Interviewer: The surface this antibody Fv covers, on uracil-DNA glycosylase from Zoogloeaceae, takes in a strand, a short helix and neighbouring loops. Here are the sequences, each chain numbered sequentially.

Target: MTNQDTAHAPDCKACAHYYITHDPTFPYGCRRLGFKTRRQPAQDVLASSGLPCMMFEPKGRRAGGRSGGG

Starting antibody: VH: EVQLVQSGAEVKKPGESLKISCKGSGYNFAGHLIGWVRQMPGKGLEWMGIIYPDSSDIRYSPSFQGQVTISADKSISTAYLQWSSLKASDTAMYYCARTNLANLAIDFWGQGTLVTVSS VL: DIQMTQSPSSLSASVGDRVTITCRASQSVSNNLNWYQQKPGKAPKLLIYAASNLQSGVPSRFSGSGSGTDFTLTISSLQPEDFATYYCQQVYERPYTFGQGTKVEVK

Co-folded model of the target and the binder:
Amino acid sequence: MTNQDTAHAPDCKACAHYYITHDPTFPYGCRRLGFKTRRQPAQDVLASSGLPCMMFEPKGRRAGGRSGGG
Amino acid sequence: EVQLVQSGAEVKKPGESLKISCKGSGYNFAGHLIGWVRQMPGKGLEWMGIIYPDSSDIRYSPSFQGQVTISADKSISTAYLQWSSLKASDTAMYYCARTNLANLAIDFWGQGTLVTVSS
Amino acid sequence: DIQMTQSPSSLSASVGDRVTITCRASQSVSNNLNWYQQKPGKAPKLLIYAASNLQSGVPSRFSGSGSGTDFTLTISSLQPEDFATYYCQQVYERPYTFGQGTKVEVK
């Protein structure tokens, strides 16, 4: 029953390590992993390891949070 | 089955160049991290650096930055560790290390390549 | 760089003993700590990832605990094949440093 957390894998856009690279071939990046990716880094993490990312750190959020949307 | 097969042992003299290899099989090589770990005779493990072959991003330990070159050729599923001018202090066992993207654990190790540098 | 200090550096034990090895980080590494076993002449083998998760194929007598700066590897009942050197490794920030190792020897 380990790794049921795949349904709860964190969104890279909410992670402190996530950034946009402006490289059209590798548009996404993770500063923690130290590399650029073709897809959201979490997708590559899951595809290669079969596990969700275990290194997520939330961005600092303003008081009041984000309003809806998604 | 995942395998990492390293090139054979090397006996070299100081000042010579060397490139050792690590061929991965049984998995998607380009989409996994490959690192290198040094173990000097009778000593512990030292993390040297890591490459993501798909993007060719490389990160070195500060202790090894400028001392070695890490590279990969994803078309033949092979990572490399290279010296332009070996020193006697480079005598060690060198392991390639498949590093899990989710937790950065080394889940598969090559068999090691012994490099001996002596005059 | 984050320093990883293992205790003890070596220990002597008998088959059947409960063995405890500790690893301390110079700053918090959260749960980003892995444990490896290395036998003489062999490559290391992953035992535990993310402080407490048992790697597939590793016997259940091995367990890991801790978070932050203090971590423990426990072997509940030492077997003959467990005489080896054990290393912790933090993967919180590069360089991903190893502890100096703990040698578990036959008493």

What lies on that surface?

Designer: The target's strand carries Gly34, Phe35 and Lys36, and its helix Asp44, Val45 and Ser48. Its loops supply Arg31, Arg32, Leu33 and Arg38, plus a greasy patch of Leu51, Pro52, Met54 and Met55. Every structure and outcome here is computed, a plausible estimate rather than a measurement. Each variant is compared with the parent, the best design so far.

Interviewer: Heavy-chain Leu101 rests against the target's Phe35 and Val45. What does mutating Leu101 to Ile do?

Designer: Computed binding goes down. Isoleucine keeps those partners and adds the target's Ser48, so the contacts don't explain the drop. Branching nearer the backbone may fit less comfortably.

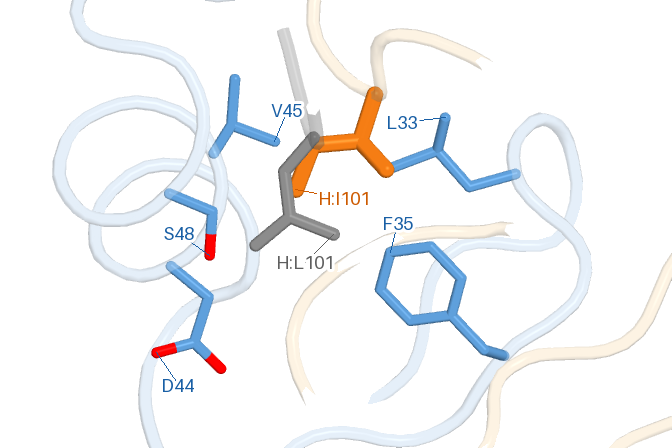
Heavy-chain Leu101 to Ile, with the old side chain gray, the new one orange, and target residues including Phe35, Val45 and Ser48 blue. Throughout, dashed lines are the polar contacts of just the one model drawn; the discussion ignores those that don't recur across predictions.

Interviewer: What about heavy-chain Leu101 to His, with light-chain Tyr92 to Glu? That tyrosine's backbone hydrogen-bonds to the target's Arg32.

Designer: Predicted affinity decreases. Histidine keeps leucine's partners, and glutamate adds a salt bridge to Arg32, while light-chain Asn32 loses its bond to that arginine. A polar ring may suit the greasy site poorly, but the mutations can't be judged separately.

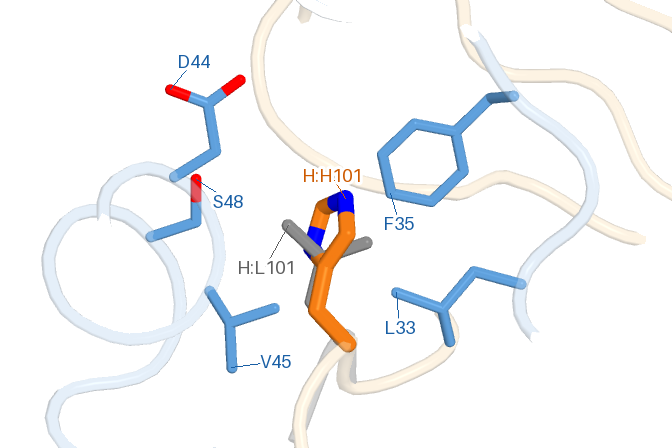
Heavy-chain Leu101 to His, beside the target's Phe35 and Val45.

Interviewer: Light-chain Arg94 hydrogen-bonds to the backbone of the target's Arg31 and Arg32. Suppose we combine Arg94 to Phe with light-chain Tyr92 to His.

Designer: The modelled interaction gets weaker. Histidine preserves the bond at 92, but phenylalanine only leans on the target's Gly34. Its inability to donate hydrogen bonds is one plausible cause.

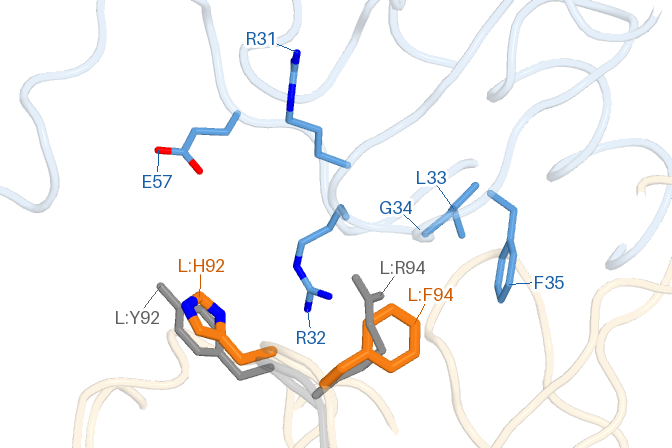
Light-chain Arg94 to Phe and Tyr92 to His, near the target's Arg31, Arg32 and Gly34.

Interviewer: And light-chain Arg94 to Gly, with heavy-chain Gly31 to Leu? Gly31 only grazes the target's Ser48.

Designer: Predicted binding is reduced. The new leucine's backbone bonds to Ser48, but position 94 has no lasting contact, and heavy-chain Arg59 loses its bond to the target's Gly34. Those losses may outweigh the gain.

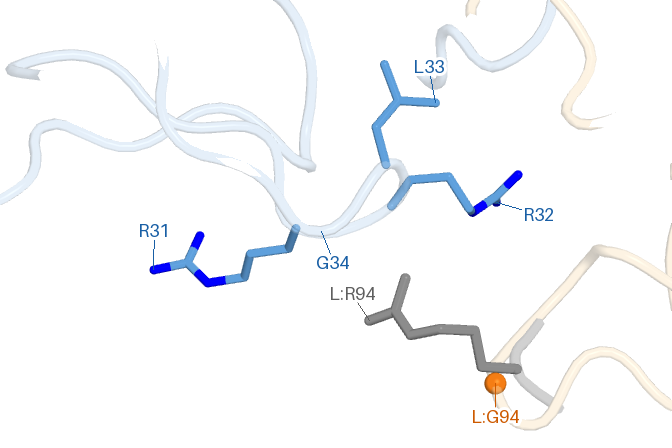
Light-chain Arg94 to Gly, opposite the target's Arg31 and Arg32.

Interviewer: How does light-chain Arg94 to His fare alone, given arginine's bonds to the target backbone?

Designer: Computed binding falls. Histidine merely brushes the target's Leu33 and Gly34. It can donate hydrogen bonds, but is probably too short to reach the backbone oxygens that arginine finds.

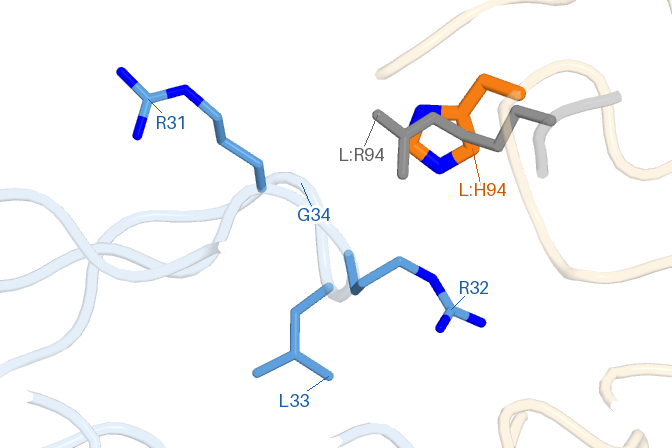
Light-chain Arg94 to His, near the target's Arg32, Leu33 and Gly34.

Interviewer: Heavy-chain Arg59 lies against the target's Gly34 and bonds to its backbone. What happens with Arg59 to Ser?

Designer: Predicted affinity decreases, so the starting antibody remains the parent. Serine makes no stable contact, and light-chain Arg94 loses its bond to the target's Arg32. The long side chain may both reach the target and steady its neighbour.

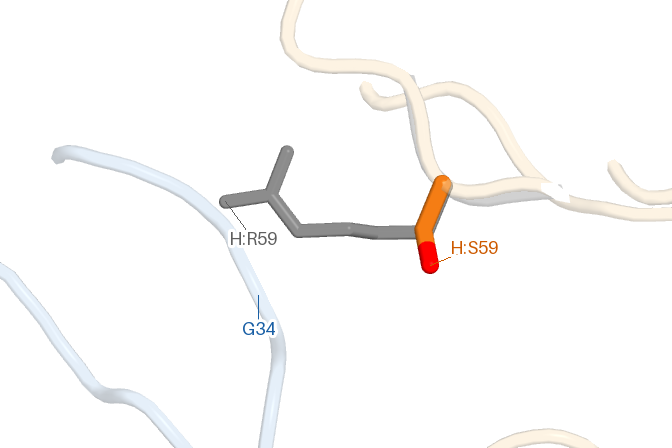
Heavy-chain Arg59 to Ser, facing the target's Gly34.

Interviewer: Light-chain Asn32 hydrogen-bonds to the target's Arg32. What about Asn32 to Val?

Designer: This gives a weaker modelled interaction. Valine touches the target's Met55 instead, and the backbone of light-chain Val91 also lets go of Arg32. A little greasy contact apparently can't replace that polar network.

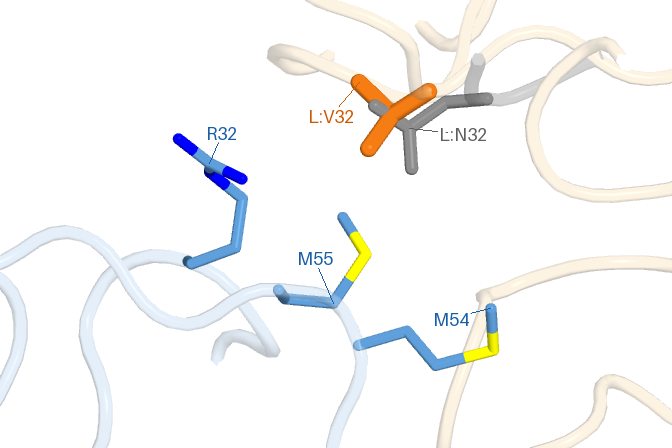
Light-chain Asn32 to Val, with the target's Arg32, Met54 and Met55.

Interviewer: Heavy-chain Asp57 sits against the target's Phe35 and Lys36, bonding to the Lys36 backbone. What does Asp57 to Ser do?

Designer: Computed binding goes up, and this becomes the parent. Serine keeps the backbone bond and the Phe35 contact, and heavy-chain Ser55 now bonds to the Lys36 backbone too. Some contacts go, including heavy-chain Leu33 with Phe35 and heavy-chain Arg59's bond to Gly34. Aspartate had no salt bridge here, so a neutral hydroxyl may do its job without the cost of burying a charge.

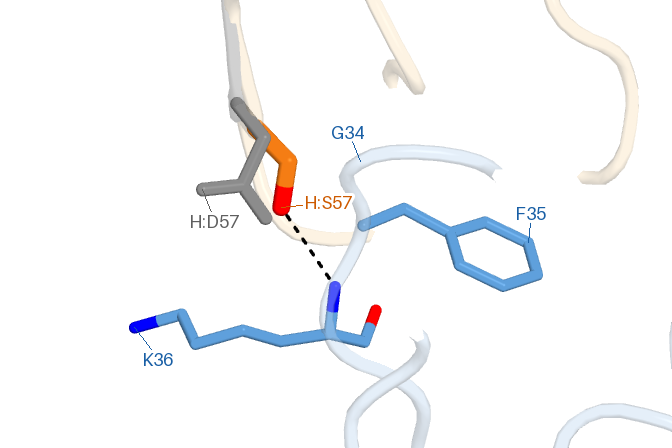
Heavy-chain Asp57 to Ser, alongside the target's Phe35 and Lys36.

Interviewer: Now take heavy-chain Ser57 to Glu, with heavy-chain His32 to Tyr. The histidine touches the target's Ser48 and bonds to its backbone.

Designer: Predicted binding is sharply reduced. Both replacements keep the old contacts, but heavy-chain Ser55 loses the target's Lys36, and heavy-chain Tyr52 loses its bond to the target's Asp44. Either larger side chain could be displacing its neighbours.

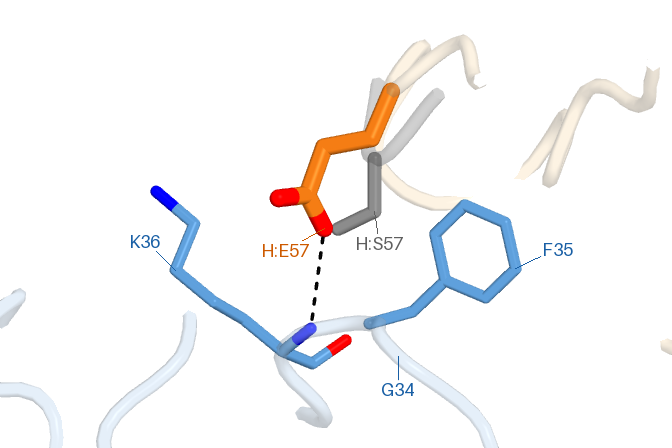
Heavy-chain Ser57 to Glu, by the target's Phe35 and Lys36.

Interviewer: That Tyr52 also lies against the target's Phe35. What about heavy-chain Tyr52 to Trp, plus light-chain Asn32 to His at the target's Arg32?

Designer: The modelled interaction gets much weaker. Tryptophan keeps Phe35 but drops the Asp44 bond, and histidine trades Arg32 for the target's Met55. Heavy-chain Ser57 and light-chain Val91 lose their hydrogen bonds too. Polar anchors fail on both chains, so either mutation may be responsible.

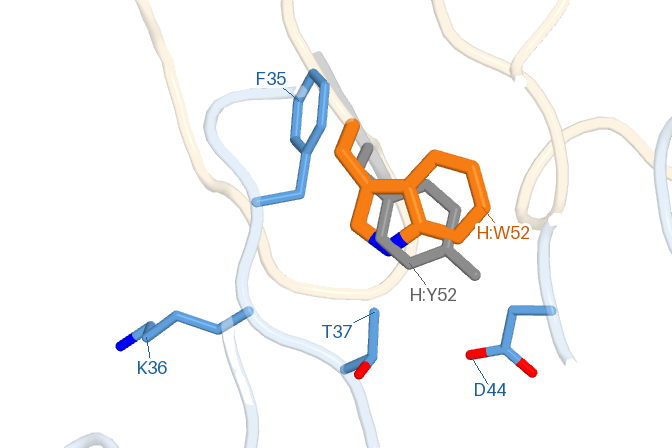
Heavy-chain Tyr52 to Trp, near the target's Phe35 and Asp44.

Interviewer: Heavy-chain Ala102 touches the target's Leu51 and pairs backbones with Met54, while light-chain Val91 bonds through its backbone to the target's Arg32. What of Ala102 to Tyr with Val91 to Ile?

Designer: Predicted affinity increases, and both mutations enter the parent. Tyrosine spreads over the target's Val45, Leu51, Pro52 and Met54, although the backbone pairing goes, as do light-chain contacts with Met54. Isoleucine keeps the Arg32 bond. A broad ring covering greasy surface is an appealing explanation, but neither mutation is seen alone.

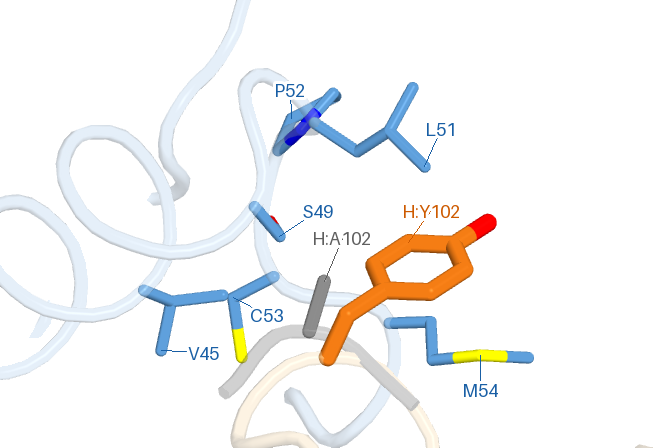
Heavy-chain Ala102 to Tyr, among the target's Val45, Leu51, Pro52 and Met54.

Interviewer: Suppose that patch meets heavy-chain Tyr102 to Leu, along with heavy-chain Gly31 to Thr at the edge of the target's Ser48.

Designer: Computed binding goes down steeply. Threonine hardly touches Ser48, and leucine keeps tyrosine's partners except the target's Pro52. Aromatic rings stack well on proline, so that loss may matter, though replacing a flexible glycine could also cost something.

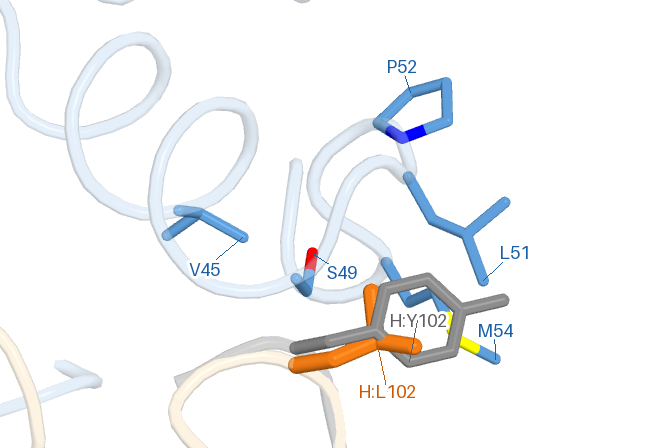
Heavy-chain Tyr102 to Leu, by the target's Leu51, Pro52 and Met54.

Interviewer: In this parent, light-chain Arg94 still holds the backbone of the target's Arg31 and Arg32. What does Arg94 to Phe do by itself?

Designer: Predicted binding is reduced. The ring settles on the target's Gly34, which heavy-chain Arg59 no longer touches. Every replacement at 94 has lost the backbone bonds, suggesting that this spot needs a long hydrogen-bond donor.

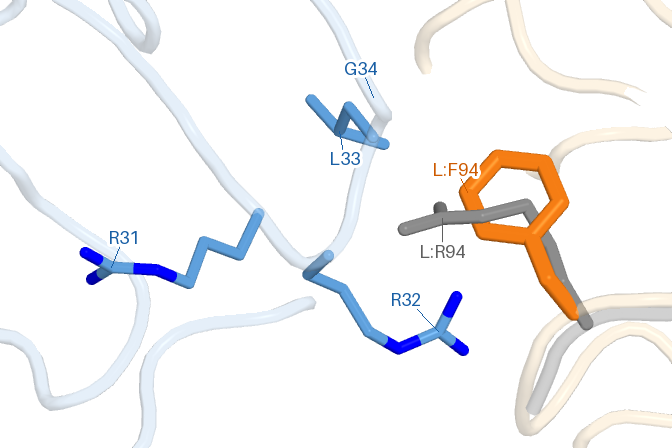
Light-chain Arg94 to Phe, with the target's Arg31, Arg32 and Gly34.

Interviewer: Heavy-chain Ser57 touches the target's Phe35 and bonds to the Lys36 backbone. How about Ser57 to Gly?

Designer: Predicted affinity decreases greatly. Glycine loses the bond and scarcely reaches Phe35, while heavy-chain Asp54 ends up near the target's like-charged Asp44. Smallness alone seems insufficient: serine probably both grips the strand and keeps the loop in shape.

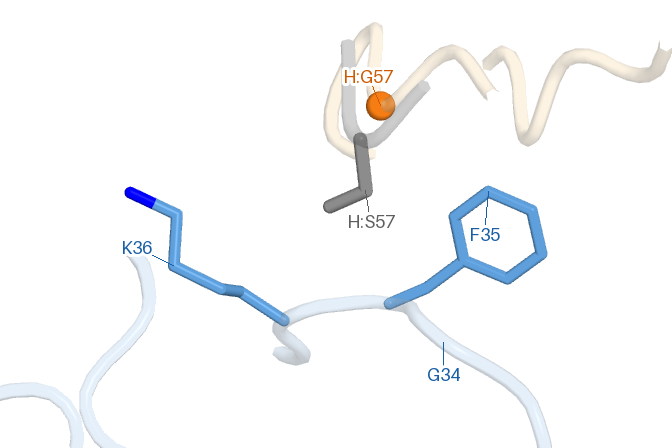
Heavy-chain Ser57 to Gly, next to the target's Phe35 and Lys36.

Interviewer: Heavy-chain Leu33 now only skims the target's own Leu33. What comes of heavy-chain Leu33 to Phe?

Designer: The modelled interaction gets stronger, making this the parent. Phenylalanine meets the target's Leu33 and Phe35, and heavy-chain Asp54 regains close contact with the target's Arg38. The larger ring likely fills a hydrophobic gap that leucine left.

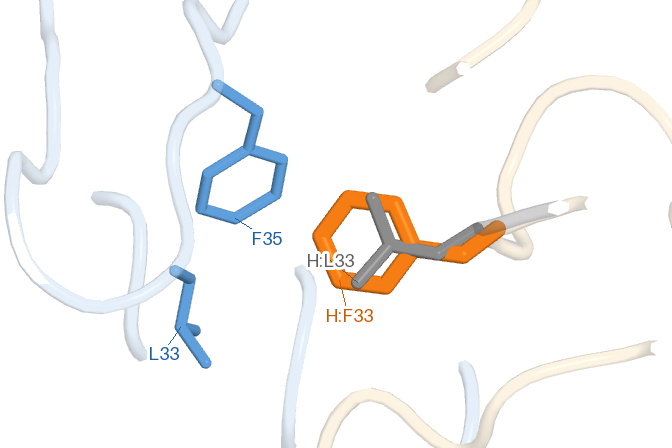
Heavy-chain Leu33 to Phe, with the target's Leu33 and Phe35.

Interviewer: Heavy-chain Leu104 nestles against the target's Leu33 and Met55. And Leu104 to Val?

Designer: Predicted binding is essentially unchanged, and leucine stays. The shorter valine makes only glancing contact with those residues, so snug packing here may contribute little.

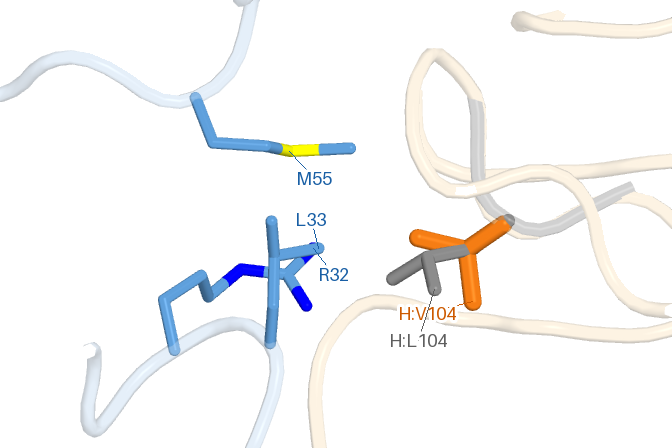
Heavy-chain Leu104 to Val, near the target's Leu33 and Met55.

Interviewer: Heavy-chain Leu101 currently contacts the target's Phe35, Asp44 and Val45. What does Leu101 to Phe bring?

Designer: A large drop in computed binding. The ring adds the target's Leu33 and Ser48 but leaves Asp44, and heavy-chain Tyr52 loses its bond to Asp44. Together with the isoleucine and histidine variants, this suggests that leucine's shape matters more than extra contact.

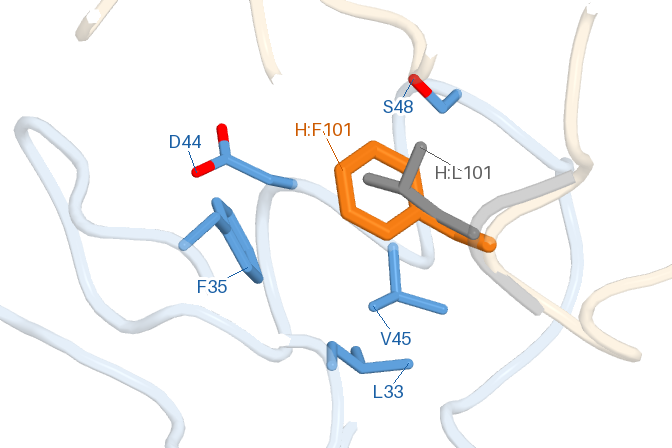
Heavy-chain Leu101 to Phe, amid the target's Phe35, Asp44, Val45 and Ser48.

Interviewer: Light-chain Tyr92 has only a faint contact with the target's Arg32 in this parent. What about Tyr92 to Gln?

Designer: Computed binding holds about level, and tyrosine stays. Glutamine is just as peripheral. Light-chain Asn32 loses its bond to Arg32, so that bond alone appears dispensable.

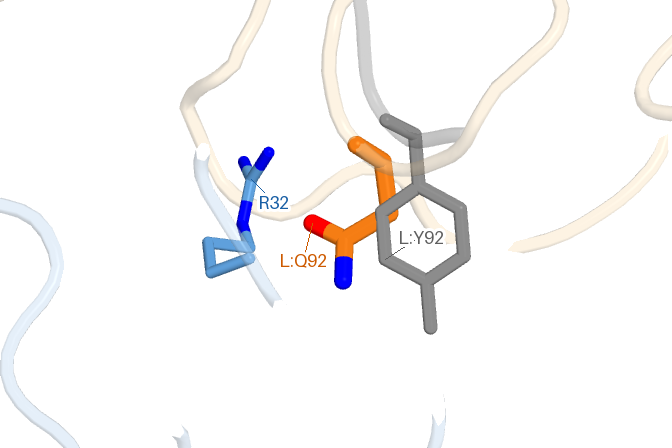
Light-chain Tyr92 to Gln, beside the target's Arg32.

Interviewer: Which design comes out best overall?

Designer: The one carrying heavy-chain Leu33 to Phe, Asp57 to Ser and Ala102 to Tyr, with light-chain Val91 to Ile. Its predicted binding is far stronger than the starting antibody's, and its interface is modelled with confidence.

Its sequence is: VH: EVQLVQSGAEVKKPGESLKISCKGSGYNFAGHFIGWVRQMPGKGLEWMGIIYPDSSSIRYSPSFQGQVTISADKSISTAYLQWSSLKASDTAMYYCARTNLYNLAIDFWGQGTLVTVSS VL: DIQMTQSPSSLSASVGDRVTITCRASQSVSNNLNWYQQKPGKAPKLLIYAASNLQSGVPSRFSGSGSGTDFTLTISSLQPEDFATYYCQQIYERPYTFGQGTKVEVK

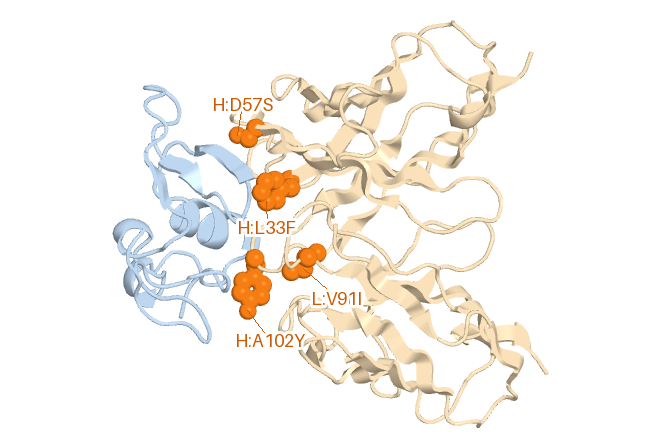
The whole final complex, with the target pale blue, the antibody pale orange and the side chains that differ from the start as orange spheres.

Interviewer: So what does this target want from a binder?

Designer: The predictions favor fitted hydrophobic cover bordered by hydrogen bonds. Around the target's Phe35, that means heavy-chain Phe33, Leu101 and Tyr52, whose hydroxyl also reaches the target's Asp44. Over the target's Leu51, Pro52 and Met54, they favor a broad ring such as heavy-chain Tyr102, though that evidence comes from paired mutations.

The target's exposed backbone suits small hydroxyls at heavy-chain 55 and 57, facing Lys36, and a long donor at light-chain 94, facing Arg31 and Arg32. Heavy-chain Arg59 against the target's Gly34 and polar contacts around the target's Arg32 also look worth keeping. Heavy-chain 104 and light-chain 92 seem more forgiving.

The predictions argue against acids or glycine at heavy-chain 57, rings or early branching at heavy-chain 101, and trading the bonds of light-chain Arg94 for packing. Extra contacts are a poor guide when they cost the hydrogen bonds nearby.